The target is a MAGE domain-containing protein from Paenibacillus, and the sequence used here may be a single domain of it. The binder, a nanobody of 112 residues, is modelled against a mostly helical surface with a strand region at one edge.

The target sequence: MEQEPTSEPSARLAGAAAGESAFRVPGTLGLQDQALIKEFILLPILLTVLERNRIKIESSTMKLKAAYLEMLDKVMKTVHTDLTAVRRQLRRRGVQVYLETKDEEGIRHLYVYQGYSDRVFLRWVFVEAELRIRFAAYFGYEIH

The starting nanobody: EVQLVESGGGLVQAGGSLRLSCVASGITEPLLLMAWYRQPPGNERDWVATIVGGVTYYADSVKGRFTVSRDNAKNTLYLQMNSLEPEDTATYYCWDGDLQIWGQGTLVTVSS

Predicted structure:
């Protein structure tokens, strides 16, 4: 007899519905973990986009350059703080996330949880939309 | 295959200094987002310092004593550790956020 840790389609709703443990339907992440994985993937991309733009502003002749750089530095620090928190939360919940591939269509990650693994693929059009939402939130304005 | 290899760990007396290196090999594009983490014996891995391009961030516990830097020509991330304390004893790991990979770590032991 052996315990198979790989994905099994078992329809047990969080087994012990009141449980706070990592027990979930096998091969399926809970909503909190799915949200954390999305942030784990998106926040590094956002941070590097902001740094590239910061470099462009630093090398420009735009007026109020120092003010723009101060704004970017503040936002980048907040994004970095959130990324560090997301990484800590995923680690404490036992979720490991790995970059698998990146191509013209999108970016794919492998995640591992309680011996189960699966993949998440984000198309670049989706990534761009999600980055725009986060950009607005971090910079303190709303988009429709 | 991309790999991160840390070096420079060792035994040092309190008040001393060490410089850790993390060499990235097998890369085809510059790495922008890199960090140092450490795992004290019996504890979870904690963030130490991050570099994004030319911007650096430090955990409060190391600010003013540790400096992260990068030599892009050598694809090497550095951690200069000064005024070391016994609480700095840990395995130090290099992490890359562009590829989301870890090094295997280098042990730093600070004796009183």
């Amino acid at each position: 007899m052996e315990q198979e840790p790989t994905s099994e389609p078992s329809a047990r709703l969080a087994g012990a519905a009141a449980g706070e443990s990592a027990f979930r339907v096998p091969g399926t992440l809970g909503l909190q973990d799915q949200a954390l994985i999305k942030e784990f993937i998106l926040l590094p991309i956002l941070l590097t986009v902001l740094e590239r733009n910061r470099i462009k502003i630093e090398s420009s002749t735009m007026k109020l350059k120092a003010a723009y750089l101060e704004m970017l530095d503040k936002v980048m620090k907040t994004v970095h703080t959130d990324l560090t928190a997301v990484r800590r939360q995923l680690r404490r919940r036992g979720v490991q996330v790995y970059l698998e591939t990146k191509d013209e269509e999108g970016i794919r990650h492998l995640y591992v949880y309680q011996g189960y693994s699966d993949r998440v693929f984000l198309r670049w059009v989706f990534v761009e939309a999600e980055l725009r939402i986060r950009f607005a939130a971090y910079f303190g304005y709303e988009i429709h | 295959e991309v790999q991160l290899v840390e070096s420079g760990g060792g035994l040092v007396q309190a008040g001393g200094s060490l410089r850790l290196s993390c060499v990235a090999s097998g890369i085809t594009e510059p790495l922008l987002l890199m960090a140092w983490y450490r795992q004290p014996p019996g504890n979870e891995r904690d963030w130490v310092a991050t570099i994004v391009g030319g911007v650096t961030y430090y955990a409060d516990s190391v600010k003013g004593r540790f400096t992260v830097s990068r030599d892009n020509a050598k694809n090497t991330l550095y951690l200069q550790m000064n005024s070391l304390e016994p609480e700095d004893t840990a395995t130090y790991y290099c992490w890359d956020g562009d590829l989301q990979i870890w090094g295997q770590g280098t042990l730093v032991t600070v004796s009183s």

Residues are numbered sequentially along each chain, with no antibody numbering scheme. Nothing here is measured in a lab: every structure is computed, and every effect is judged from the predicted interface.

In the starting model, the binder's CDR1 rests on the target's P44, L47 and T48. CDR2 reaches the target's E51, R54, K77 and H80, while CDR3 meets its F40, R87 and H109. The framework also takes part, facing the target's H80, T84, R87, R91 and R92. Each mutant is built on the current lead, the best design so far, and compared with it. Substitutions always refer to the binder.

We begin with L33->F in CDR1, where the leucine packs against the target's P44 and L47. At a first pass, the prediction is that this hurts binding badly. The model finds no convincing placement for the nanobody, so there are no new contacts to read. Phenylalanine is hydrophobic too, but its rigid ring may fit poorly where a branched leucine sits.

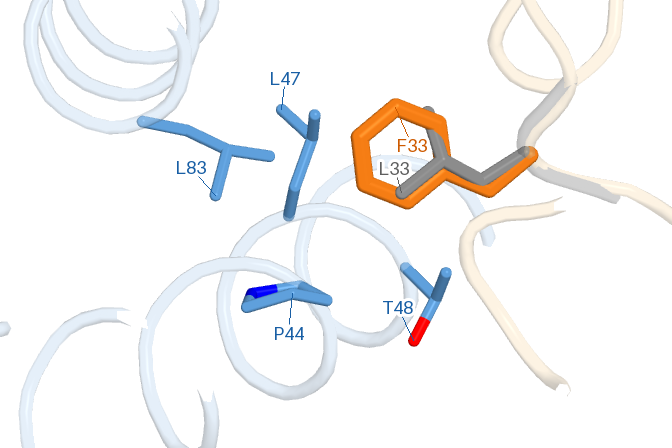
L33->F laid onto the earlier pose near the target's P44, L47, T48 and L83, with the old side chain gray, the new one orange and target residues blue. Only one of the repeated predictions is pictured each time, with dashes for its possible hydrogen bonds; the description keeps to bonds found in a majority of the models.

Q100->L replaces a CDR3 glutamine that packs on the target's F40 and hydrogen bonds to its H109. The model marks this as a likely setback. Leucine still lies against F40 but cannot make the hydrogen bond, and the binder's Y37 and W95 both lose contact with the target's R87. The amide may help hold the loop and its neighbours in position.

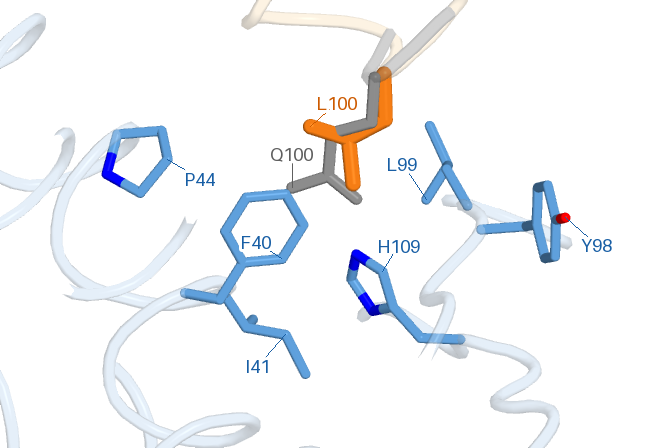
Q100->L with the target's F40, I41, P44 and H109.

In CDR2, Y57->L exchanges a tyrosine that lies against the target's K77 and H80. This mutant is predicted to bind far less well than the current lead, and no reliable complex emerges. A flat aromatic ring can cover both a histidine and the aliphatic stem of a lysine, and leucine probably offers too little of that surface.

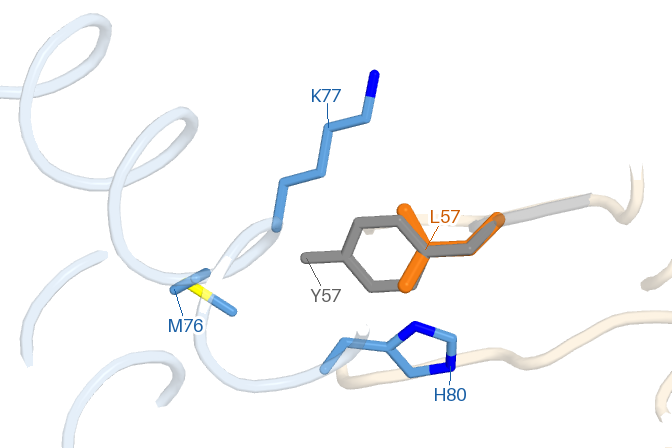
Y57->L placed on the earlier pose beside the target's M76, K77 and H80.

L33->Y returns to the leucine on the target's P44 and L47. The model expects binding to fall sharply and cannot settle on a pose. Tyrosine brings the bulk of phenylalanine plus a hydroxyl, and both could be hard to accommodate against this nonpolar patch.

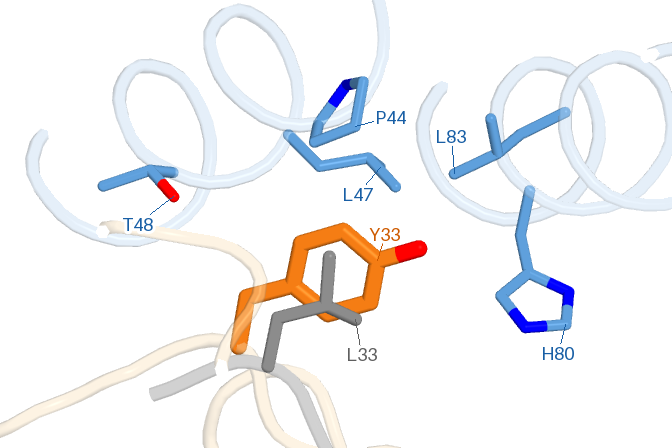
L33->Y with the target's P44, L47, T48, H80 and L83.

Q100->I again replaces the glutamine that touches the target's F40 and H109. Predicted recognition of the target is much poorer, with no dependable binding geometry. Like leucine, isoleucine has no polar group for H109. Its branch next to the backbone may also constrain the loop, which could account for the larger penalty.

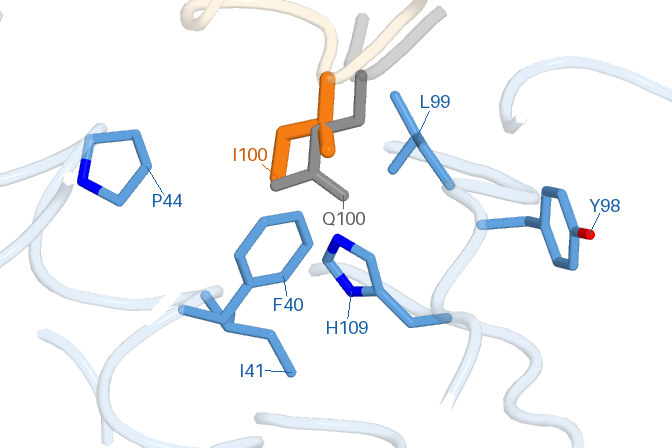
Q100->I with the target's F40, I41, P44 and H109.

L33->N puts an amide where the leucine meets the target's P44 and L47. It seems very damaging to modelled binding, and the nanobody's position becomes uncertain. Asparagine resembles leucine in outline, but burying a polar group against hydrocarbon would cost it water without supplying a hydrogen bond partner.

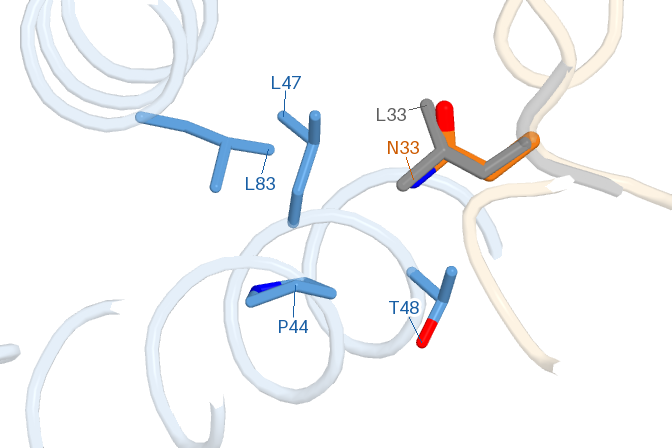
L33->N set onto the earlier pose near the target's P44, L47, T48 and L83.

L99->I alters a CDR3 leucine that only grazes the target's own L99, which happens to share its number. The prediction is a wash. Isoleucine packs more closely on the target's leucine, while the binder's Y37 loses its hydrogen bond to the target's R87. The gain and the loss may offset each other, and the starting design remains the current lead.

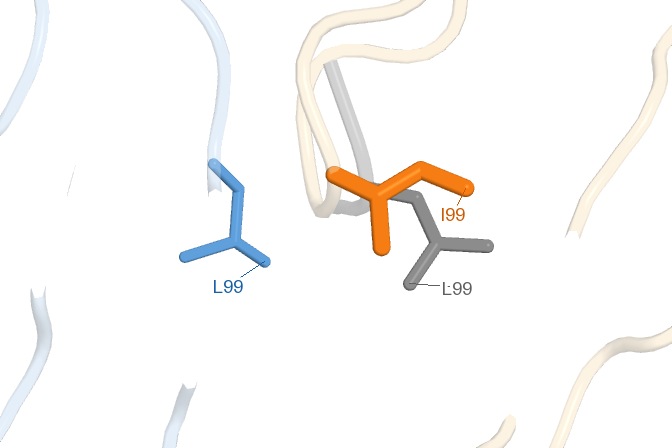
The binder's L99->I next to the target's L99.

L99->S makes that same lightly touching leucine small and polar. This mutant is predicted to roughly match the current lead, so it is not carried forward. Serine just brushes the target's Y98 and L99. Elsewhere, the binder's W95 gains packing on the target's F40 and its D98 forms a salt bridge with the target's K102, while its W102 comes away from the target's R87. Since such different side chains serve about equally, position 99 probably contributes little directly.

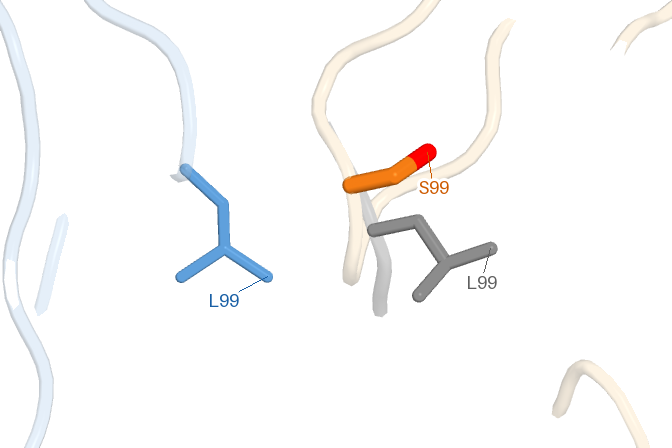
The binder's L99->S next to the target's L99.

G97->I adds a side chain to a CDR3 glycine that makes only faint contact with the target's P44. The model expects binding to drop steeply and offers no trustworthy arrangement of the pair. There may be no room for isoleucine, or the loop may need a backbone shape that glycine adopts easily. A residue with few contacts is not necessarily free to change.

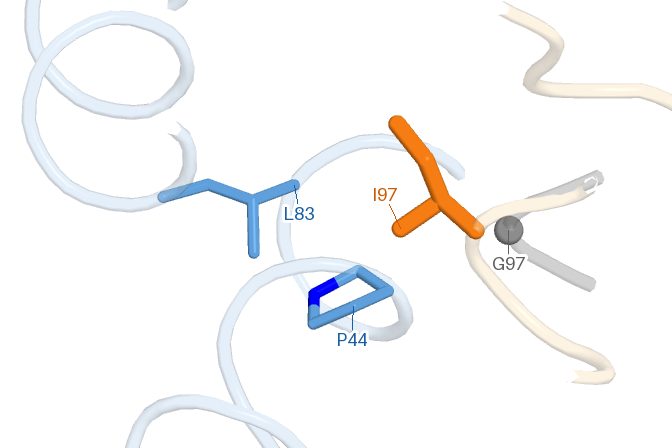
G97->I laid onto the earlier pose near the target's P44 and L83.

With L33->M, the leucine against the target's P44 and L47 becomes a flexible, unbranched side chain of similar size. Modelled recognition is far weaker, and again no pose is well supported. Together with the aromatic and polar mutants, this suggests that the patch selects for leucine's shape as well as its hydrophobicity.

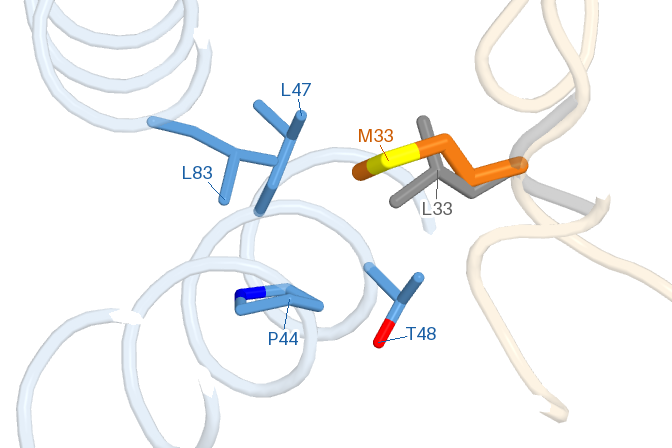
L33->M placed on the earlier pose near the target's P44, L47, T48 and L83.

Y57->Q swaps the tyrosine on the target's K77 and H80 for a flexible polar residue. Predicted binding suffers heavily, and the model cannot place the nanobody with confidence. Neither a hydrophobic leucine nor a hydrogen bonding glutamine stands in for tyrosine, which points to the ring as the likely requirement.

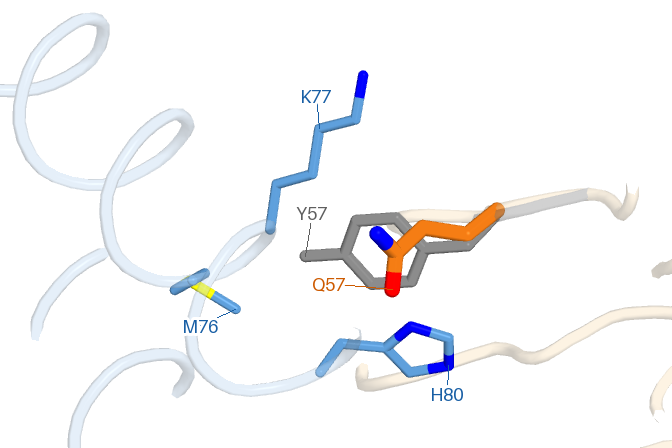
Y57->Q set onto the earlier pose beside the target's M76, K77 and H80.

G54->R changes a CDR2 glycine whose backbone hydrogen bonds to the target's E51. The model rates it a likely improvement. The backbone bond survives and the arginine forms a salt bridge with the target's E58, although the binder's W102 no longer packs on the target's R87. The gain plausibly comes from a long, positive side chain reaching an acid that glycine leaves unused. This mutant becomes the current lead.

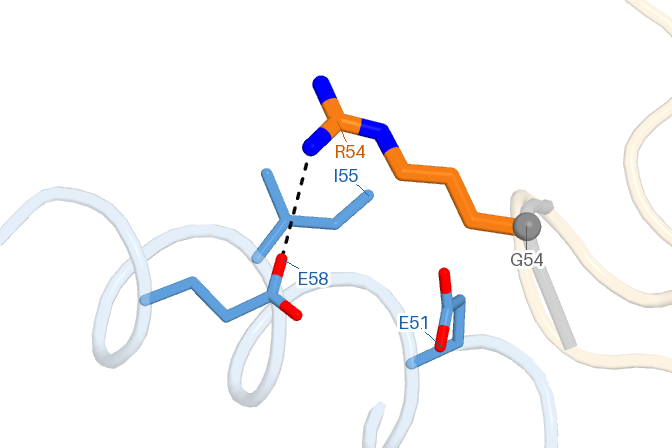
G54->R with the target's E51, I55 and E58.

L33->F is now tested on the lead carrying G54->R, where the leucine still packs on the target's P44 and L47. The mutant is predicted to underperform the current lead. This time there is a pose to inspect: phenylalanine keeps both neighbours and also reaches the target's L83, but the binder's V52 loses a contact it has in this lead with the target's T48. The ring may be nudging the adjacent loop aside, so touching more of the target need not mean fitting it better. Leucine stays.

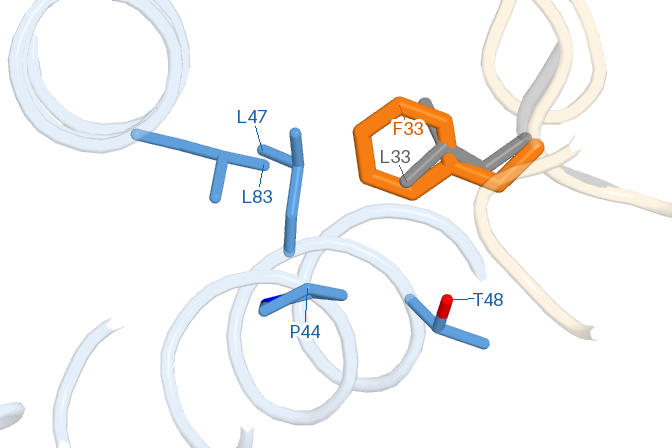
L33->F with the target's P44, L47, T48 and L83.

V55->T concerns a CDR2 valine that, in the current lead, packs on the target's R54 and M76. The model expects binding to rise. Threonine keeps the packing on M76 and hydrogen bonds to the target's E51, while the packing on the target's R54 is gone. It has nearly the shape of valine with a hydroxyl in place of one methyl, which probably suits a spot between a methionine and a glutamate. The current lead now carries G54->R/V55->T.

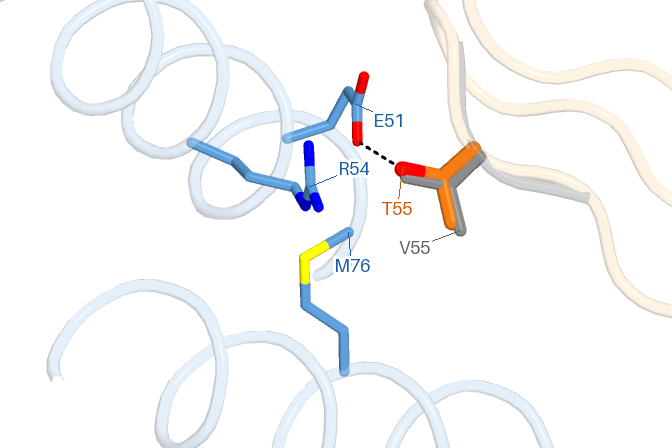
V55->T with the target's E51, R54 and M76.

V52->I adds one carbon to a CDR2 valine that rests on the target's L47 and E51. Predicted recognition is poorer than for the current lead. Isoleucine touches the same target residues, but the binder's T55 loses its packing on the target's M76. The extra bulk may shift the loop without finding a new partner, and valine is kept.

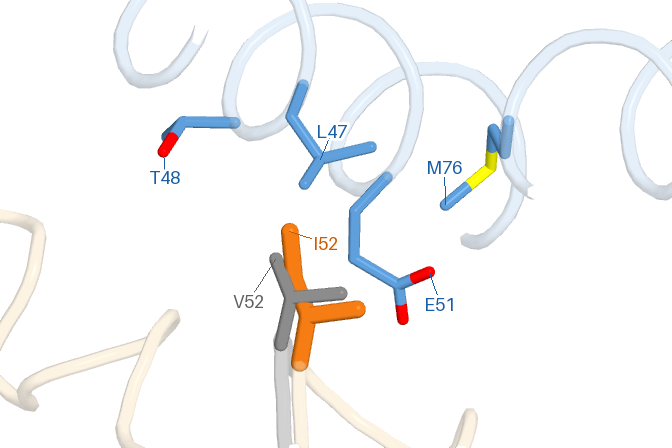
V52->I with the target's L47, T48, E51 and M76.

The best design overall is G54->R/V55->T. It has a confidently modelled interface and is predicted to bind better than the starting nanobody.

Its sequence: EVQLVESGGGLVQAGGSLRLSCVASGITEPLLLMAWYRQPPGNERDWVATIVGRTTYYADSVKGRFTVSRDNAKNTLYLQMNSLEPEDTATYYCWDGDLQIWGQGTLVTVSS

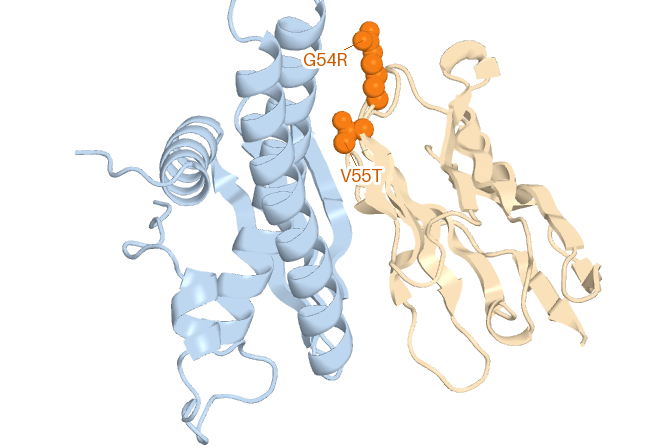
The whole final complex, with the target pale blue, the binder pale orange and the side chains that differ from the start as orange spheres.

For this target, the predictions favor closely fitted packing in the middle of the site and polar partners around it. The target's P44 and L47 are best met by leucine at binder position 33, with a compact valine at 52 against L47 and E51. Its K77 and H80 appear to want an aromatic ring, tyrosine at 57, and its F40 and H109 a side chain that both packs and hydrogen bonds, glutamine at 100. The gains come along the target's acidic stretch: arginine at 54 pairs with E58 and packs on I55, and threonine at 55 bonds to E51 while touching M76.

In the final model, the binder's Y37, E44, R45, W47, T50 and W95 also engage the helix bearing the target's H80, T84, R87, R91 and R92, and its L32 rests on the target's T48 and R52. None of these binder positions is varied, so their importance is untested, as is the cost of the binder's K63 lying near the target's like-charged K77. Binder position 99 accepts isoleucine or serine with no clear benefit. The predictions argue against replacing L33, removing the ring at 57, putting a purely hydrophobic side chain at 100, or adding bulk at 52 or 97.